The starting design is a 65-residue minibinder that sits with its fifth strand slotted between two strands of its target, a 4'-phosphopantetheinyl transferase superfamily protein from Lysinibacillus mangiferihumi. All structures and binding effects described here are computed, with none measured.

Target sequence: MKTDKNLHFNISHSGAWVVCVTHDNEIGIDIEEVKLIDLEIAKFVFSKREFQDLMNTKALRRPECFYELWTLKESFVKAIGKGLSFPFDSFSMKLDSAGWRPITENNEIYYFRQYDIDISYRMAVCTKNNNFCEEVKFLTEESLSNLMLSVYQN

Starting binder sequence: MITIQIGPRYTIAVVEDPDTGEIFFEIFLNDPDDVDDDGRPTKLLERALLEPDMVIAAKPLDPNQ

The predicted pose of the binder on its target:
């Protein structure tokens, strides 16, 4: 018996985290550990406008701003299914009162949600509809439980 | 539909149960001593039933770390 023939999913991993998102339509997810950045890499992957905005950010905040923007762009590219060949510097992300959106040549609308599961990470999800899961299901809760069991068994 | 991503430490699988049709998200530890006859990892760390509209986050643990 089949329970779902229209299940879309996307997976990302960085550092200690693996994340997965599911939807009944195209969906993309990206998670990245916030680390010191190489500005030459940022220059390659951001549009000229985005790179200038990053350089206008206080230097201490640039790593978190870089990965915030990177995860938004990556989630979009994964949602549209273009893969590694899609030039990340060919479009810009814009934030307005309605949220984040990509500025591309077509006018197809995409929606974004950012999740804060770990302060050292940035995580974004992109969909074609404005319908996002509110709750993150954590599978690592068993790790704390196993530690508690080990203490009792001593 | 089955997708396998191979990282240096973990293998991620999306597998369908042939009896129920349910689809699972699974994380395996890559350990050369724990593989099946096809060389696929067998040490399961995490497993979740996939349904639409889920956001799943896992911190896989190596029992030997």
């Amino acid at each position: 018996m089949k329970t779902d023939k229209n299940l879309h999913f996307n997976i990302s991993h960085s550092g200690a985290w693996v994340v997965c998102v599911t939807h009944d339509n195209e969906i993309g997810i990206d998670i990245e550990e916030v680390k010191l950045i190489d500005l030459e890499i940022a220059k390659f992957v951001f549009s000229k406008r985005e790179f200038q905005d990053l350089m206008n950010t206080k230097a201490l905040r640039r790593p978190e701003c870089f990965y915030e923007l990177w995860t938004l762009k990556e989630s979009f590219v994964k949602a549209i299914g273009k893969g590694l060949s899609f030039p990340f510097d060919s479009f810009s992300m814009k934030l307005d009162s309605a949220g984040w959106r990509p500025i591309t040549e077509n006018n197809e609308i995409y929606y974004f949600r950012q999740y804060d599961i770990d302060i050292s990470y940035r995580m974004a999800v992109c969909t074609k509809n404005n319908n996002f899961c509110e709750e993150v299901k954590f599978l690592t809760e068993e790790s704390l439980s196993n530690l508690m069991l080990s203490v009792y068994q001593n | 539909m089955i997708t396998i991503q191979i990282g240096p430490r973990y293998t991620i699988a999306v597998v369908e149960d042939p009896d129920t049709g349910e689809i699972f998200f699974e994380i395996f530890l890559n350990d050369p001593d724990d593989v099946d006859d096809d060389g696929r990892p067998t040490k399961l760390l995490e497993r979740a039933l996939l349904e639409p509209d889920m956001v799943i986050a896992a911190k896989p643990l190596d029992p030997n770390q």

Binder residues 53 to 58 form backbone hydrogen bonds with target V18, C20 and T22 on one side and K137 and L139 on the other. Nearby, binder I12, V14, I23, F25 and I27 cover a hydrophobic surface that includes target L7, F9, I11 and V18. Each variant carries mutations in the binder and is compared with the current lead, initially this design.

Problem: What's the binding verdict on E16R/A58R/K59L?

Solution: Unfavorable, with much weaker binding predicted. Binder position 16 makes no lasting contact either way. R58, on the fifth strand, keeps its backbone pairing with target V18 and adds a hydrogen bond to the L139 backbone, while L59 keeps target A16 and W17 but loses T140. These modest shifts do not explain so large a drop.

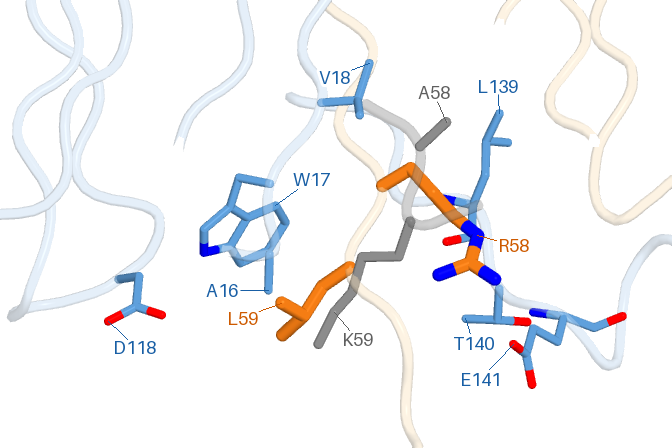
A58R/K59L near target A16, W17, V18, L139 and T140, with old side chains gray, new ones orange and target residues blue. Throughout, dashed lines are the polar contacts of just the one model drawn; the text goes by what most predictions agree on, which may be fewer bonds.

Problem: Would I12T/L50T/M54H hurt how this binder sticks to the target?

Solution: Yes, it's predicted to hurt badly, and the binder cannot be placed reliably. In the lead, I12 rests on target I11 and V18, L50 rests on target T22, and M54 bonds to T22 through its backbone. Making all three more polar may weaken hydrophobic packing, though no single mutation can be blamed.

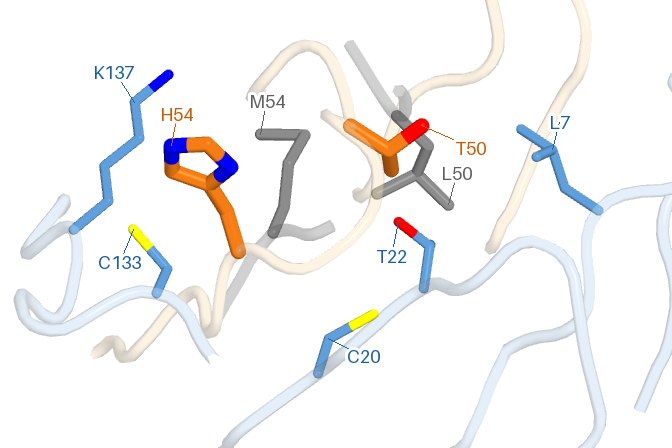
M54H/L50T near target L7, C20, T22 and K137.

Problem: If we make R47L, do we lose affinity?

Solution: Yes, predicted affinity falls steeply, and no dependable binding arrangement emerges. Binder R47, on the fourth strand, only grazes target L139, so its contacts offer little explanation.

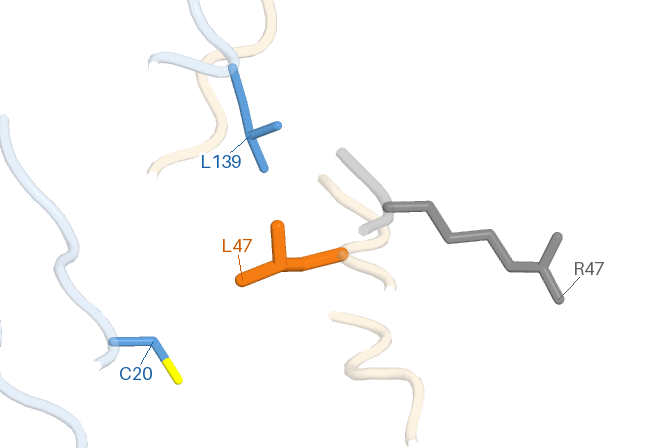
R47L laid onto the earlier design's pose, near target C20 and L139.

Problem: What's the binding verdict on M1V/P52Y/A58I?

Solution: Unfavorable, with weaker binding predicted. Binder position 1 stays off the interface, and I58 repeats the alanine's contacts. Where loop residue P52 touches only target L7, Y52 also reaches N6, H23 and D24 and bonds to the K5 backbone. More contact does not guarantee improvement; losing proline's rigidity is one possible cost.

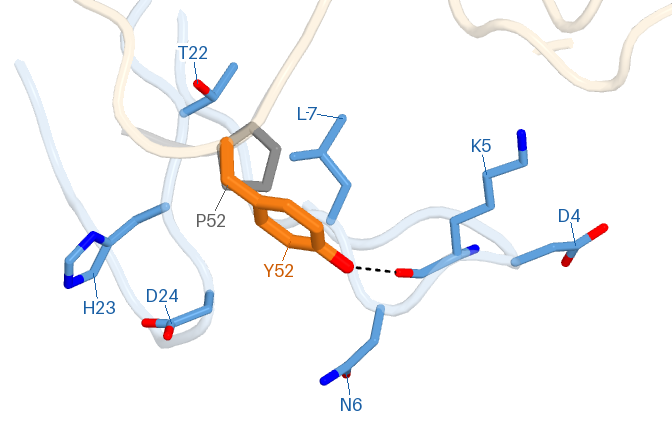
P52Y near target K5, N6, L7, H23 and D24.

Problem: Would G7Q hurt how this binder sticks to the target?

Solution: No, it should actually help, according to the prediction. Glycine in this binder loop makes no lasting contact, whereas glutamine lies against target H13 and hydrogen-bonds to it. Giving the histidine a polar partner probably accounts for the gain, though binder T3 also picks up target M1. This variant becomes the current lead.

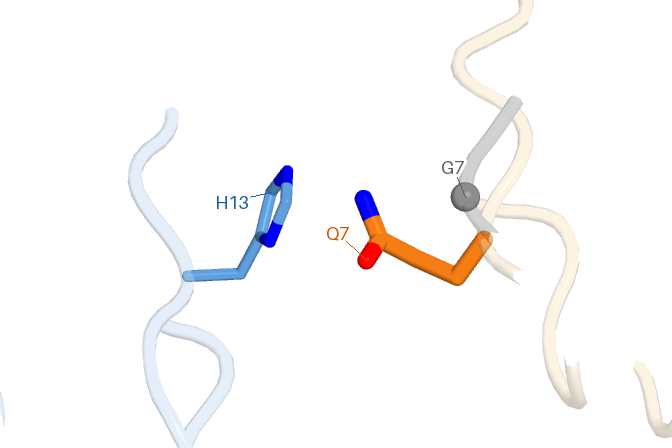
G7Q beside target H13.

Problem: If we make L50Y, do we lose affinity?

Solution: Yes, predicted affinity drops sharply, leaving the binder's position uncertain. L50, in the loop before the fifth strand, nestles against target C20 and T22. Tyrosine's larger, stiffer side chain may not fit so close to the paired strands.

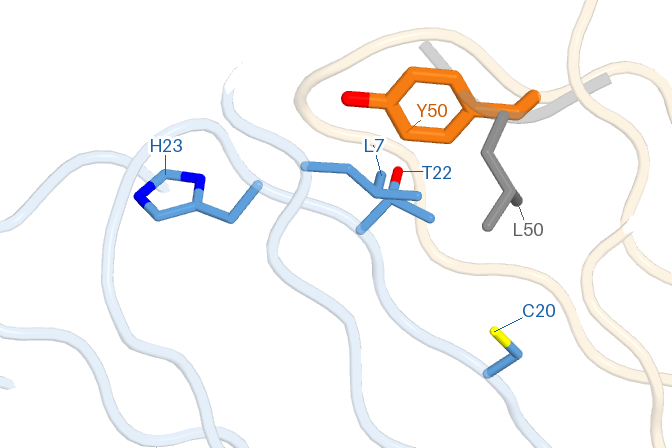
L50Y near target L7, C20, T22 and H23.

Problem: What's the binding verdict on Q5E?

Solution: Favorable, with stronger binding predicted. On the binder's first strand, Q5 leans on target I11, while E5 instead hydrogen-bonds to target H13. A carboxylate is a good acceptor for histidine and plausibly suits it better than glutamine suits a hydrophobic isoleucine. Binder Y10 also gains contact with target V18. Q5E joins G7Q in the current lead.

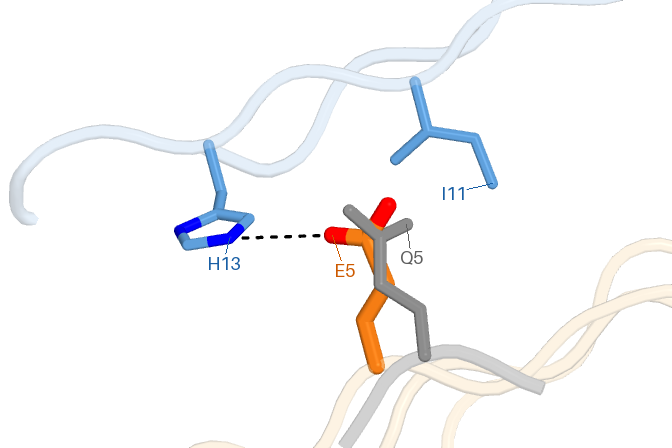
Q5E beside target I11 and H13.

Problem: Would F25V hurt how this binder sticks to the target?

Solution: Yes, it's predicted to hurt. From the binder's third strand, F25 spans target V18, C20 and L139, touching both strands that flank the binder. Valine holds none of these contacts and is probably too short to fill the space.

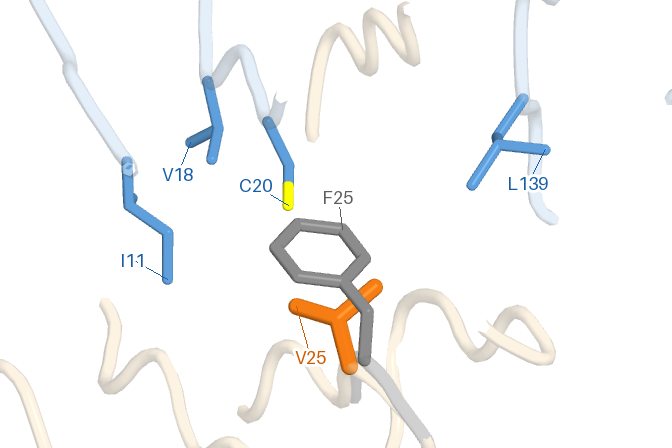
F25V near target I11, V18, C20 and L139.

Problem: If we make E46Q, do we lose affinity?

Solution: No, predicted affinity is about the same. Binder E46, on the fourth strand, rests against target L139, which glutamine only brushes. The charge seems to matter little here, and the lead keeps E46.

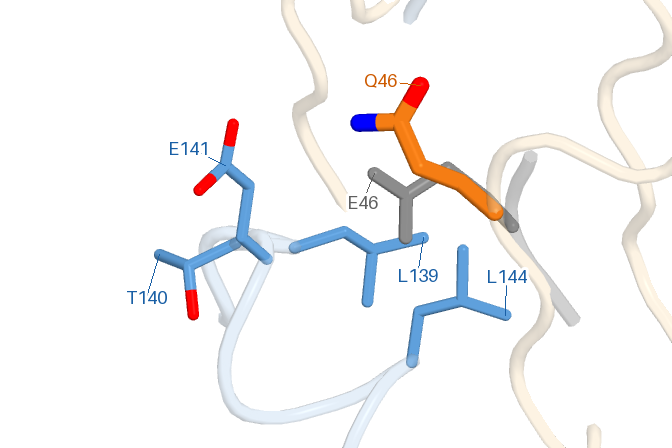
E46Q near target L139, T140, E141 and L144.

Problem: What's the binding verdict on V14I/A48L/P60A?

Solution: Unfavorable, with weaker binding predicted. Binder I14 adds target I11 to its contact with F9, and L48 adds target K137 to L139. A60 trades proline's packing on target V18 for a backbone bond with A16. Elsewhere, binder Q7 lets go of target H13 and binder T3 leaves target F9. Those losses may outweigh the gains, but cannot be traced to one mutation.

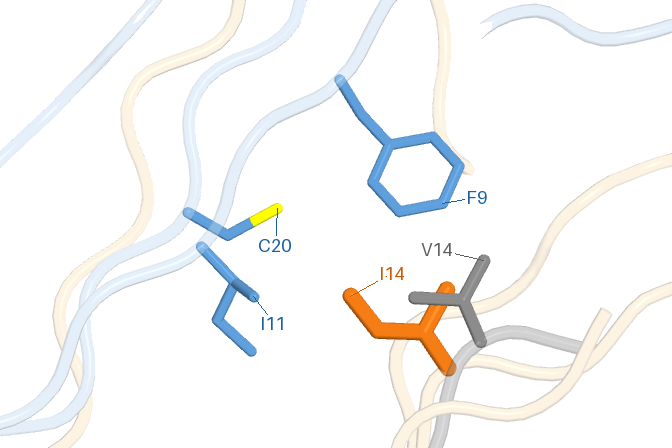
V14I near target F9, I11 and C20.

Problem: Would P52L/I56M/A57V hurt how this binder sticks to the target?

Solution: Yes, it's predicted to hurt severely, with no trustworthy docking. In the lead, P52 touches target L7, I56 pairs with target C20 and packs against L139, and A57 pairs with target K137 and L139 while tucked against W17 and F138. Branched valine could crowd that spot, although the other mutations may contribute.

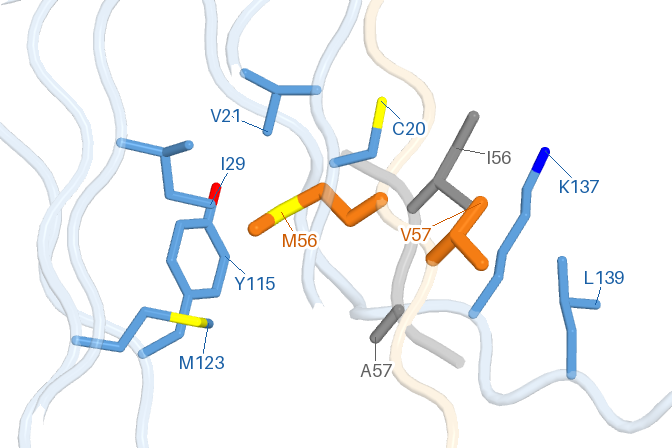
A57V/I56M near target C20, V21, Y115, K137 and L139.

Problem: If we make L44K/I56F/A57E, do we lose affinity?

Solution: Yes, predicted affinity falls a long way, and the model cannot settle on a placement. Binder L44 has no lasting contact in the lead, so suspicion falls on the fifth strand. F56 would add bulk beside target L139, and E57 would put a charge against target W17 and F138.

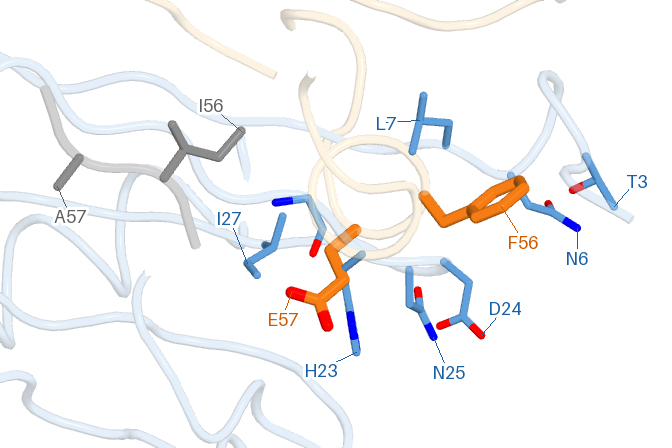
A57E/I56F laid onto the earlier design's pose, with target L7, T22, H23 and D24 drawn.

Problem: What's the binding verdict on A57R?

Solution: Unfavorable, with far weaker binding predicted. The binder moves to a different pose, and R57 retains neither alanine's packing on target W17 and F138 nor its backbone bonds to K137 and L139. This single mutation suggests that the position needs a small side chain, consistent with the variants carrying valine or glutamate there.

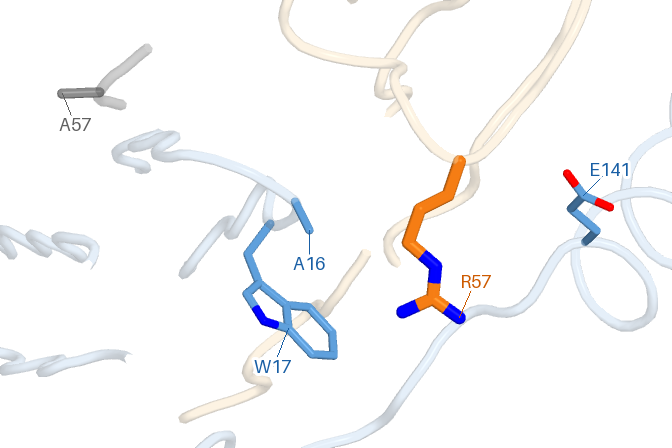
A57R near target A16, W17 and E141, with the old binder laid onto the new pose.

Problem: Would I2L/T3F/R47L hurt how this binder sticks to the target?

Solution: No, it's predicted to help, and this variant becomes the current lead. On the first strand, L2 keeps contact with target F9, and F3 covers target I11 as well as F9. L47 packs against L144, L147 and M148 on a target helix, where arginine made no lasting contact, and binder L44 also reaches L144. Burying these hydrophobic surfaces is a plausible benefit. Yet R47L alone did very poorly in the starting design, so its value appears to depend on the accompanying or earlier mutations.

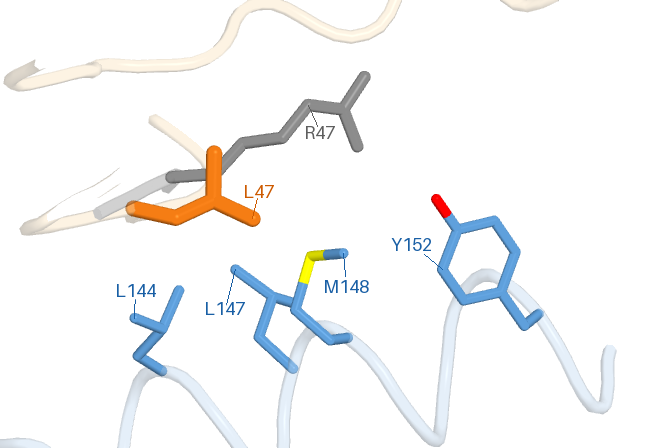
R47L near target L144, L147, M148 and Y152.

Problem: If we make I27L/D53E/Q65I, do we lose affinity?

Solution: Yes, predicted affinity falls heavily, without a reliable bound structure. In the lead, I27 touches target V18, Q65 skims target L139 to E141, and D53 hydrogen-bonds to target T22 and H23 despite the like charge of nearby D24. Longer glutamate might upset those bonds, but its effect is not isolated.

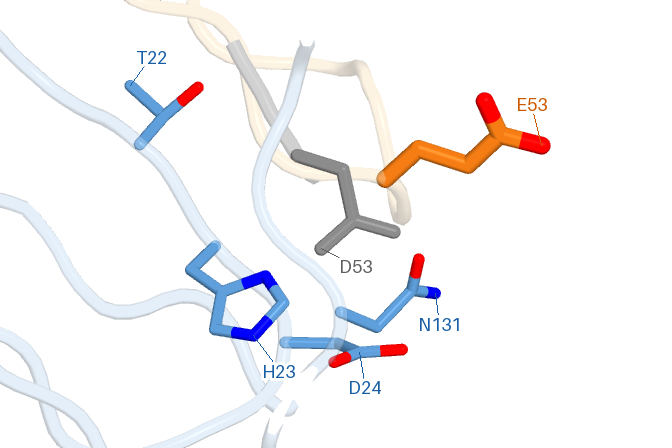
D53E near target T22, H23, D24 and N131.

Problem: What's the binding verdict on M54S?

Solution: Indifferent, with no real change predicted. Serine preserves methionine's backbone bonds to target T22 and adds a side-chain hydrogen bond to it. This binder position seems to work mainly through its backbone, and the lead keeps M54.

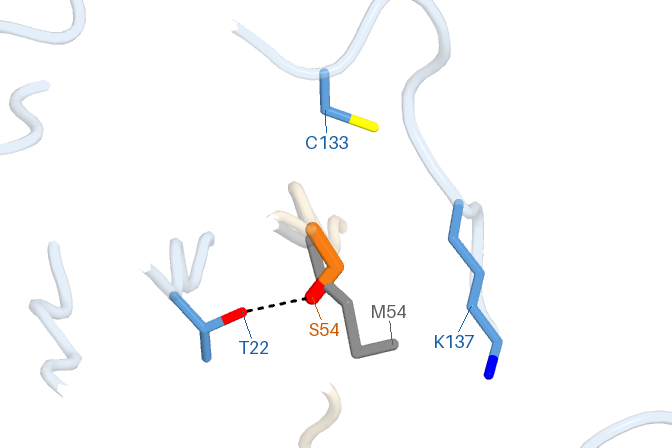
M54S near target T22, C133 and K137.

Problem: Would I56W hurt how this binder sticks to the target?

Solution: Yes, it's predicted to hurt a great deal. Tryptophan keeps the pairing with target C20 and packs against K137 as well as L139, but the surroundings shift. Binder L45 and L49 gain contacts, while binder F25 loses target L139, I23 loses target L7, and E5 loses its bond to target H13. The bulky ring probably displaces packing that isoleucine allows.

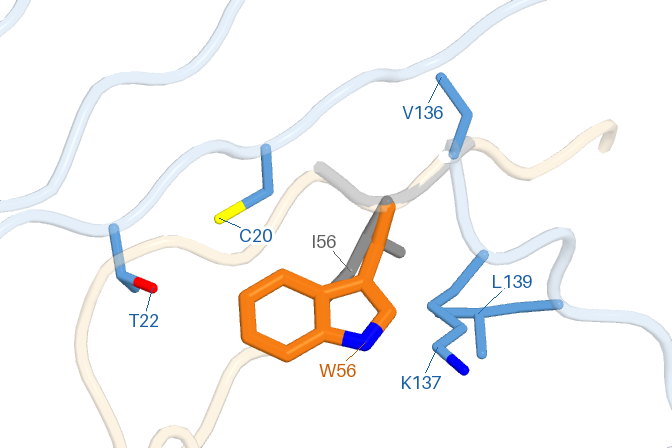
I56W near target C20, T22, K137 and L139.

Problem: If we make E51G, do we lose affinity?

Solution: Yes, predicted affinity plunges, and the binding mode becomes uncertain. Binder E51 bonds to target T22 through its backbone, which glycine could also do, so the contacts alone give no reason. Glycine may loosen the loop leading into the fifth strand.

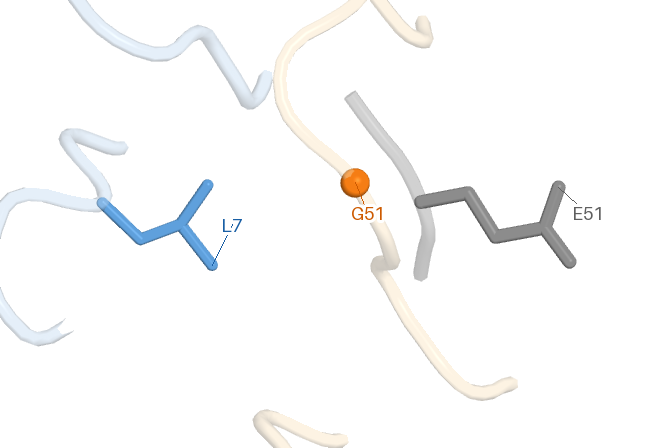
E51G near target L7.

The best design overall carries I2L/T3F/Q5E/G7Q/R47L. It is predicted to bind far better than the starting design, with a confidently modelled interface.

Final binder sequence: MLFIEIQPRYTIAVVEDPDTGEIFFEIFLNDPDDVDDDGRPTKLLELALLEPDMVIAAKPLDPNQ

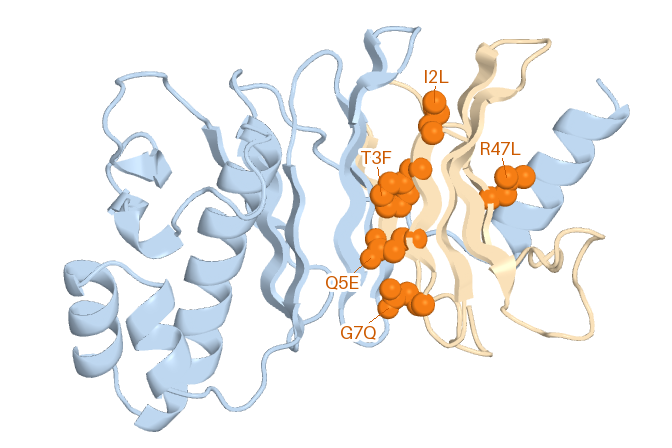
The final complex, with the target pale blue, the binder pale orange and side chains that differ from the start as orange spheres.

For this target, the predictions favor an intact fifth strand pairing with target V18, C20, T22, K137 and L139. That strand does best with a small alanine at binder position 57 and a moderately sized isoleucine at 56, while 54 accepts methionine or serine. Around it, they favor a large hydrophobic residue at binder position 25, leucine at 50, and hydrogen-bonding side chains at 5 and 7 facing target H13. Hydrophobic residues at binder positions 2, 3 and 47, covering target F9, I11 and the L144 to M148 helix, are favored as a set.

The predictions argue against extra bulk at binder positions 50, 56 and 57, a short side chain at 25, glycine at 51, and R47L on its own in the starting design. They also discourage adding contacts at the expense of the existing packing or the hydrogen bonds to target H13.